# Side-chain recognition between a nanobody and an Algoriphagus dehydrogenase

The target, a dehydrogenase from Algoriphagus: MKYLIVFFMMALMAVPEGKSQTSNDRELISKTVQLYFDGMMQRDKAKLRQAFIPEARLIGYRGEDFTLTTFDTWAEATTKGEPRNPAVHKNEIVSIRVQGNAASVETELYWPGIYYYDFLTLMKIDGVWKIVNKSWSEKLL

The starting nanobody (VHH): QLQLVESGGGLVQAGGSMRLSCAASRNISGFIMGWHRQAPGKQRELVAKIFLKQTYYADSVKGRFTISRDNTKNTVYLQMNSLKVEDTAVYYCAADDPMLEKTYWGQGTQVTVSS

Predicted structure:
């Protein structure tokens, strides 16, 4: 009785990786941060709600007062008034750090008479990157 | 929605000192507070501004004028020393809301420096 045993050695195939998961996450995080920028610039609460979780906190000094602000209170305040003039505002991503489902983003905002440096914390929640916390510093220009 | 009321202006001799006050109707800790002036026939110009612990002064007043504020009193001050005739102007208090990008102005107070 002749057994034909075909030993199939699974060769390790080098499959070309297009983008790493970290590179794809960086692009998705950048889109979330762009919604943050556009929401503020256009005074658009819907864009801000898309970028932030509703439980997000904005924590920092306003003048000399240490404040803890809910997302809803902050979003209402920053979306009051006429759309911001893009010719006199500059919003930039400085860095993105990603580890698994967590990320941090640093941004610079050059606005009329004032500069902000943001520290944003993000989580991937149900496949979508969301801002869960913002802290910042402010400087007179 | 924010009201600013200046006080402390008047007549002073050259070389003298004067302190202007600006009372705000509510908390000013988040505003960029400032003093501007307008001399006859000239454009309004920034004199000094304060935000947090940072200050700015126009070159024409640096070393002679000091801006300060007391957030517990919602008040901004301009201490003017070594006054010159060219400091004669109407002085305006301003509050810039960086969130709204809106400026609130007082009615102004006259400062006249005589030789």

The site on the target includes a helix bearing Ala77 and Thr78, loops bearing Arg43, Gly63, Arg84 and Pro112, and the C-terminal stretch from Glu138 to Leu141. Numbering is sequential along each chain and follows no antibody scheme. All structures and binding effects described here are computed, not measured. Each step is compared with the reference, the best design up to that point.

## Step 1: M99H

With M99H in CDR3, the modelled interface deteriorates sharply. Met99 rests against target Ala77 and Thr78 while its backbone hydrogen-bonds to target Arg43 and Arg84. The histidine variant cannot be placed reliably on the target, so its contacts offer no explanation.

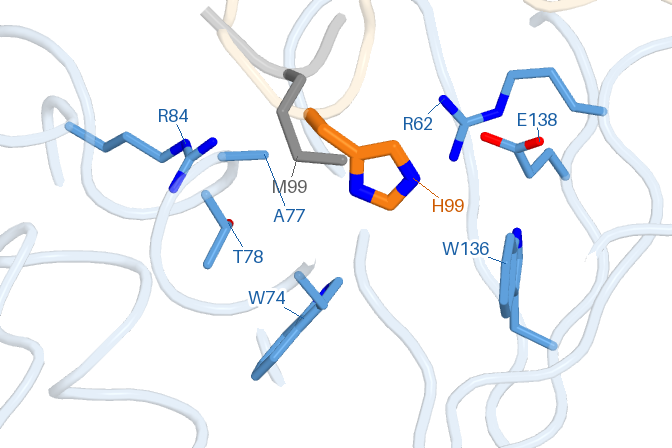
M99H near target Ala77, Thr78 and Arg84, with the old side chain in gray, the new one in orange and target residues in blue. In every panel, a dashed line is a polar contact in that particular model; the text follows the consensus of the predictions, so the two can differ.

## Step 2: S29R

S29R in CDR1 causes a large deterioration. Ser29 hydrogen-bonds to target Asp65, whereas the variant has no dependable binding geometry. Arginine could in principle pair with aspartate, but it may be too long for a spot that accommodates serine.

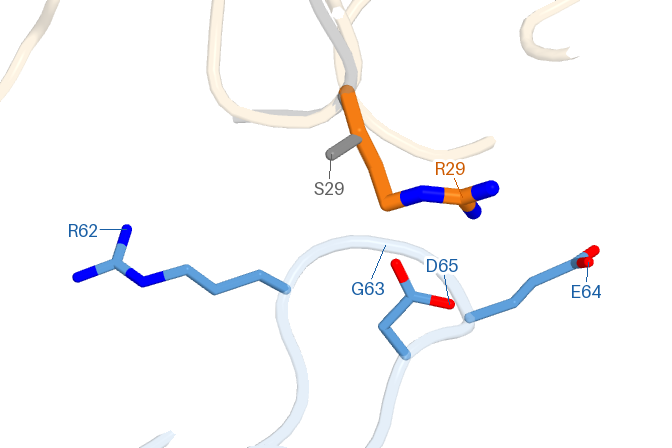
S29R beside the target stretch from Arg62 to Asp65.

## Step 3: K49F

The modelled interface deteriorates greatly with K49F in CDR2. Lys49 lies against target Leu140 and donates a hydrogen bond to the backbone of target Leu141. Phenylalanine has neither that donor nor lysine's flexibility, which may be why no convincing complex emerges.

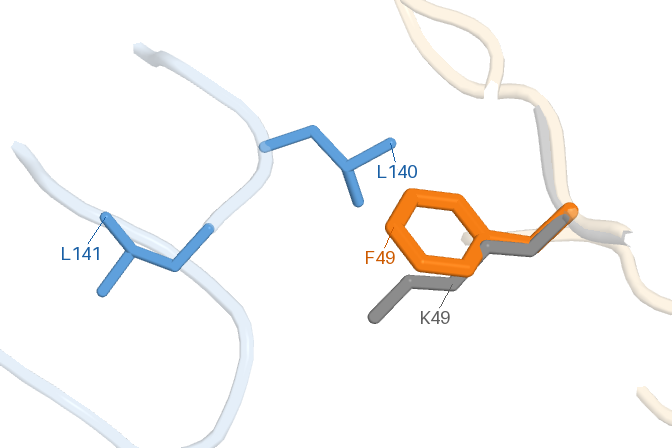
K49F, superimposed on the earlier design's pose, with target Leu140 and Leu141.

## Step 4: I32L

I32L in CDR1 brings a steep deterioration. Ile32 touches target Leu140, and with leucine the nanobody's placement becomes uncertain. The two side chains are isomers, so the position of the branch probably matters, either at the interface or within the nanobody.

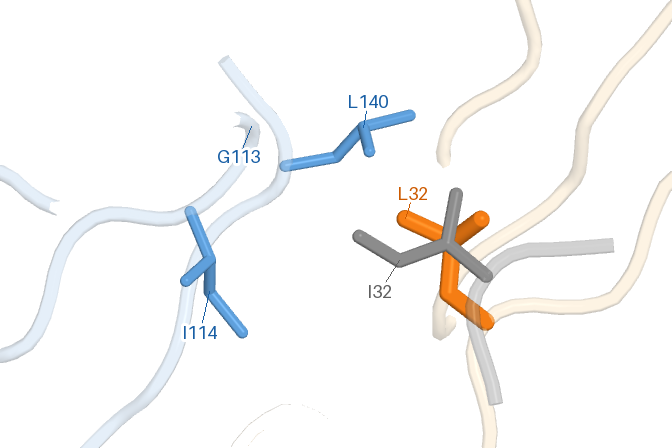
I32L with target Gly113, Ile114 and Leu140.

## Step 5: D96F

D96F in CDR3 improves the modelled interface greatly, and this variant replaces the start as the reference. Asp96 has no persistent partner on the target, whereas Phe96 settles against target Pro112. Aromatic faces pair well with proline rings, and the mutation may also spare the cost of drawing an unpaired carboxylate away from water.

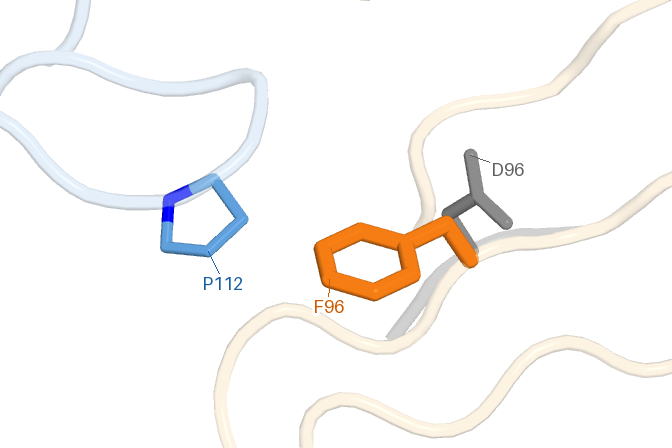
D96F with target Pro112.

## Step 6: L100Q

Under L100Q in CDR3, the modelled interface deteriorates. Glutamine preserves leucine's backbone hydrogen bond to target Arg43 and its contact with target Lys80. Elsewhere, binder Ile32 meets target Gly113, but binder Gln54 loses its hydrogen bond to the target's Glu138 backbone. That loss may contribute, as may a poorer match between a polar amide and lysine's hydrocarbon stem.

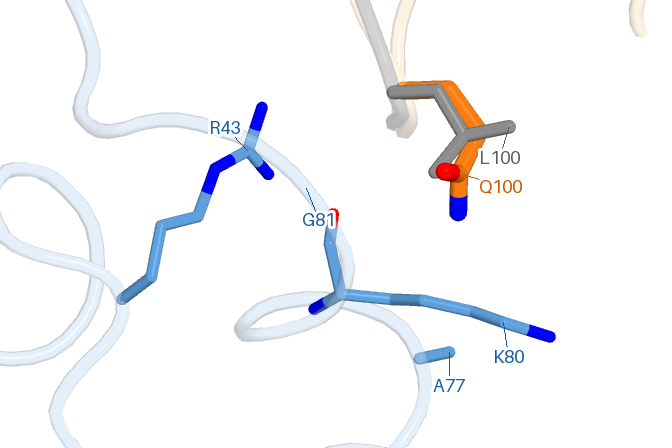
L100Q among target Arg43, Ala77, Lys80 and Gly81.

## Step 7: M99S

M99S leaves the modelled interface essentially unchanged, and the reference keeps methionine. Serine gives up the contacts with target Ala77 and Thr78 but retains the backbone hydrogen bonds to target Arg43 and Arg84, while binder Ile32 reaches target Gly113. This suggests that the main chain does much of the work at position 99.

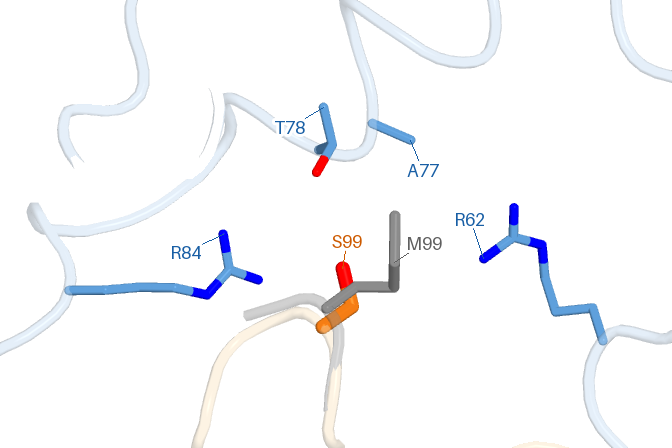
M99S with target Arg62, Ala77, Thr78 and Arg84.

## Step 8: Q54Y

A severe deterioration follows Q54Y in CDR2. Gln54 lies along target Lys139 and Leu140 and hydrogen-bonds to the backbone of target Glu138 and Leu140. The tyrosine variant yields no trustworthy arrangement. An amide can both donate and accept hydrogen bonds along a strand, a geometry that a bulky phenol probably cannot copy.

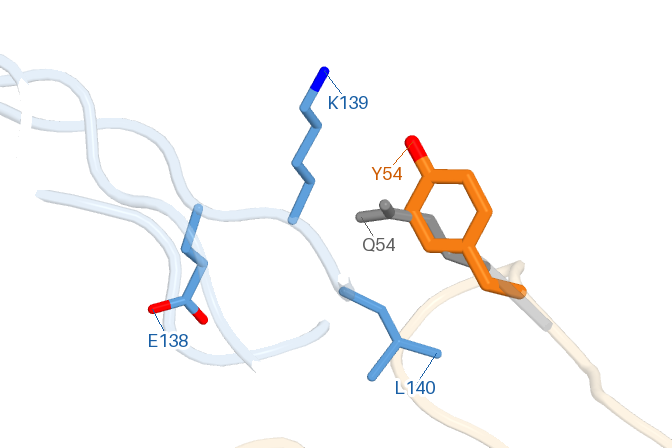
Q54Y beside target Glu138, Lys139 and Leu140.

## Step 9: Y56I

The modelled interface improves with Y56I in CDR2, making D96F+Y56I the reference. Tyr56 only grazes target Leu140, while Ile56 nestles against both Leu140 and Leu141. A compact, branched side chain appears to fit these target leucines better than a flat ring does.

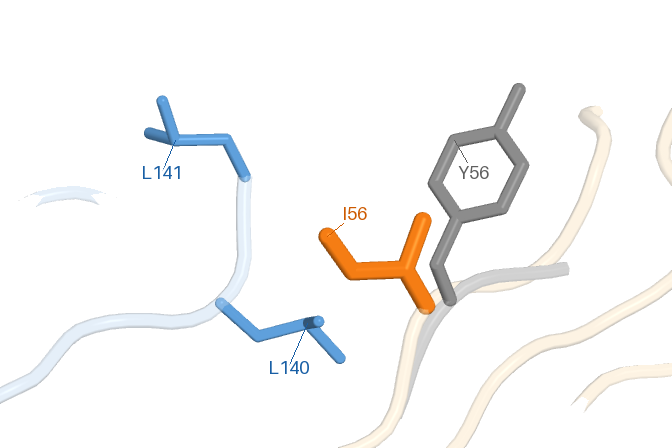
Y56I with target Leu140 and Leu141.

## Step 10: Q54R

Q54R makes the modelled interface deteriorate markedly. Arginine still touches target Lys139 and Leu140, but it forfeits glutamine's hydrogen bonds to the target backbone and brings a positive charge close to Lys139. Lost bonds and repulsion together seem to outweigh the gains elsewhere, where binder Ser29 bonds to target Asp65 and binder Ile32 contacts target Gly113.

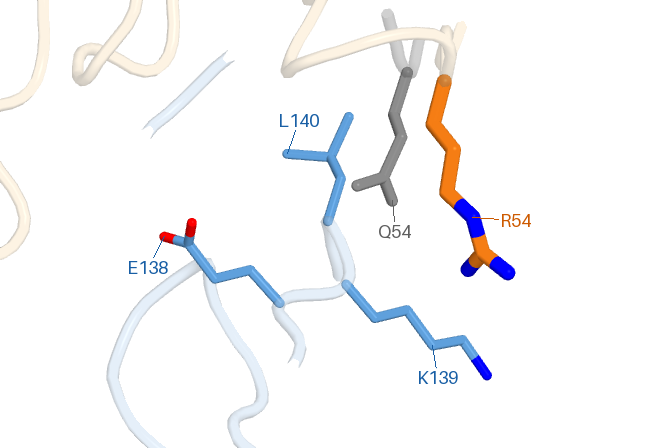
Q54R beside target Glu138, Lys139 and Leu140.

## Step 11: I56W

With I56W the modelled interface deteriorates, so isoleucine stays. Tryptophan loses the packing against target Leu140 and Leu141 and finds no lasting substitute, although binder Ile32 picks up target Gly113. Taken with tyrosine, this suggests that shape matters more here than hydrophobic area.

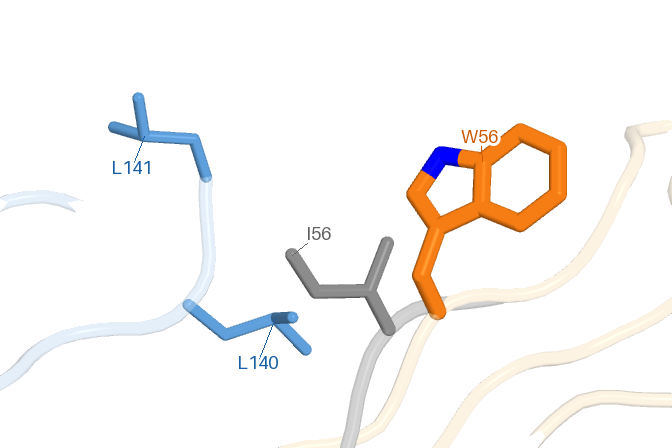
I56W with target Leu140 and Leu141.

## Step 12: E101D

E101D in CDR3 produces a large deterioration. Glu101 forms a salt bridge with target Arg84, hydrogen-bonds to target His89 and leans on Arg84 and Pro112. Aspartate only brushes these partners, presumably because it is a methylene too short. Binder Gln54 also loses its bond to target Glu138, and a new contact between binder Ile32 and target Ile114 does not compensate.

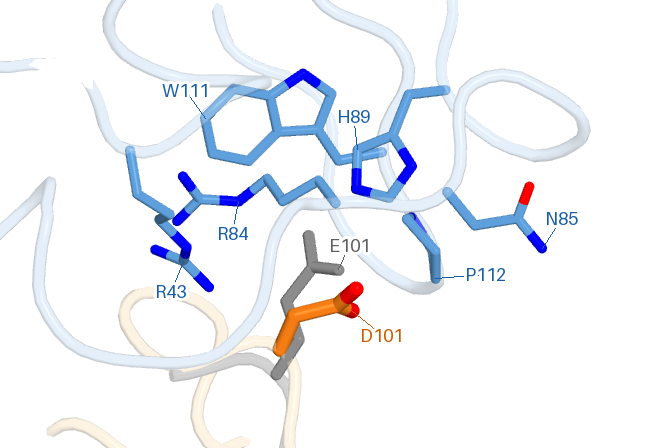
E101D among target Arg43, Arg84, His89 and Pro112.

## Step 13: M99Y

The modelled interface holds about steady with M99Y, which is not carried forward. Tyrosine keeps the backbone bonds to target Arg43 and Arg84, covers target Ala77 and Thr78, and adds a hydrogen bond to target Arg62. That bond may merely replace one to water. Since both serine and tyrosine are tolerated, size alone cannot explain the histidine result, which arises in a design lacking Phe96.

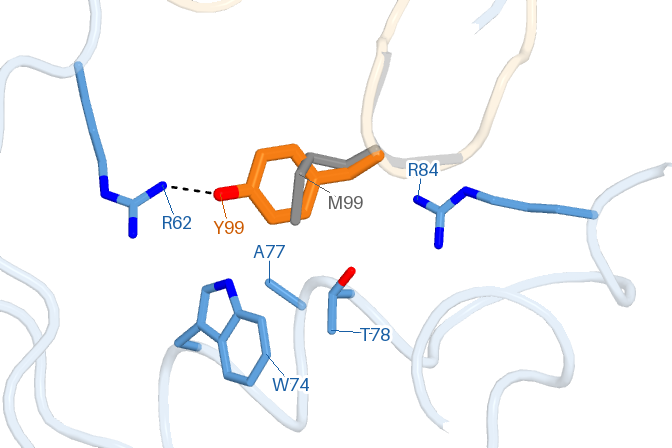
M99Y with target Arg62, Trp74, Ala77, Thr78 and Arg84.

## Step 14: K49V

After K49V, the modelled interface deteriorates sharply. Valine still touches target Leu140 but cannot hydrogen-bond to the Leu141 backbone. Binder Gln54 also loses its bond to target Glu138, and binder Ile56 parts from target Leu141. Binder Ser29, Ile32 and Phe51 gain contacts with target Asp65, Ile114 and Lys139, respectively. The pattern suggests that Lys49 helps align CDR2 with the target's C terminus.

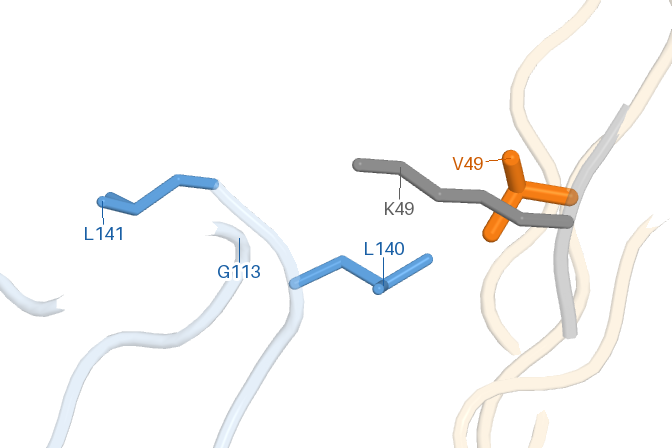
K49V with target Gly113, Leu140 and Leu141.

## Step 15: L52G

L52G in CDR2 improves the modelled interface and joins the reference. Leu52 sits against target Gly63, whereas glycine scarcely reaches Gly63 or Glu64. Binder Phe51 now takes up the contact with Gly63, and binder Ser29 regains the hydrogen bond to target Asp65 seen in the starting design. Removing the side chain, or freeing the backbone, may let these neighbors approach the target more closely.

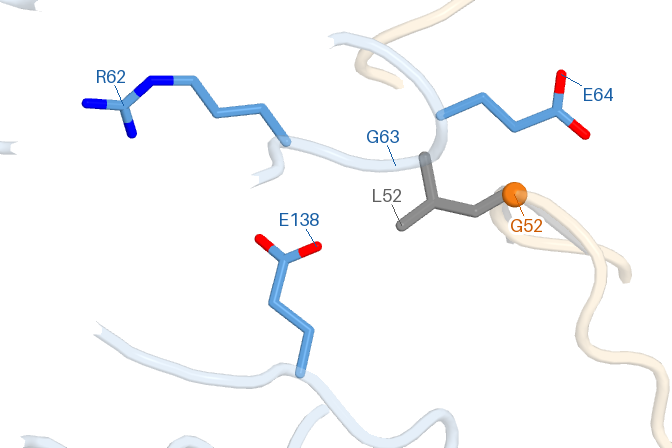
L52G near target Arg62, Gly63, Glu64 and Glu138.

## Step 16: K49M

K49M causes the modelled interface to deteriorate, and lysine is retained. Methionine maintains the contact with target Leu140 but lacks the hydrogen bond to the backbone of target Leu141. Because it mimics lysine's flexible stem and no other contact changes, the missing amino group is the likely cause.

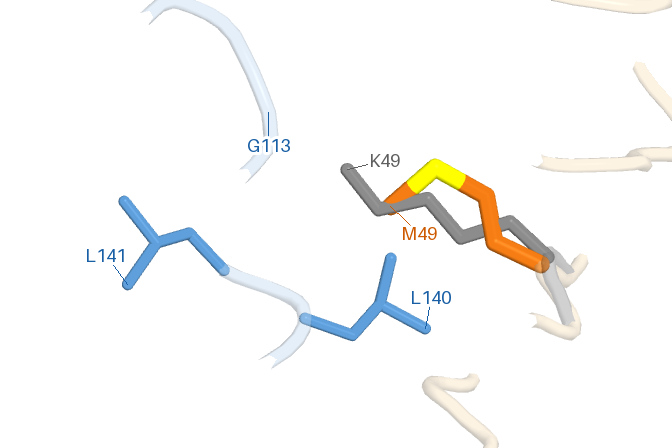
K49M with target Gly113, Leu140 and Leu141.

## L52G+Y56I+D96F

The best design of the series is L52G+Y56I+D96F. Its interface is predicted with confidence and is greatly improved over that of the start.

Its sequence: QLQLVESGGGLVQAGGSMRLSCAASRNISGFIMGWHRQAPGKQRELVAKIFGKQTIYADSVKGRFTISRDNTKNTVYLQMNSLKVEDTAVYYCAAFDPMLEKTYWGQGTQVTVSS

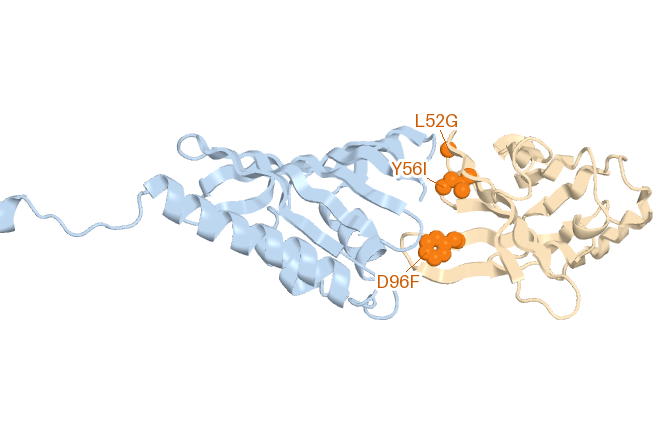
The whole final complex, with the target in pale blue, the binder in pale orange and the side chains that differ from the start as orange spheres.

## What this target asks of a binder

At the target's C terminus, the predictions favor hydrogen bonds to the backbone from binder Lys49 and Gln54, surrounded by nonpolar packing from binder Ile32, Phe51 and Ile56 against target Leu140. Beside target Gly63 and Asp65, they favor small binder residues, with glycine at 52 and serine at 29.

In CDR3, they favor an aromatic ring at 96 against target Pro112, leucine over glutamine at 100, and the full reach of glutamate at 101 toward target Arg84 and His89. Position 99 appears to work mainly through its backbone and accepts methionine, serine or tyrosine, although histidine fares badly in the starting design.

The changes predicted to weaken binding include nonpolar replacements for Lys49, a ring or positive charge at 54, large aromatics at 56 and arginine at 29. Even I32L and E101D are best avoided, since keeping a side chain's chemical class does not ensure the shape or reach that this site appears to need.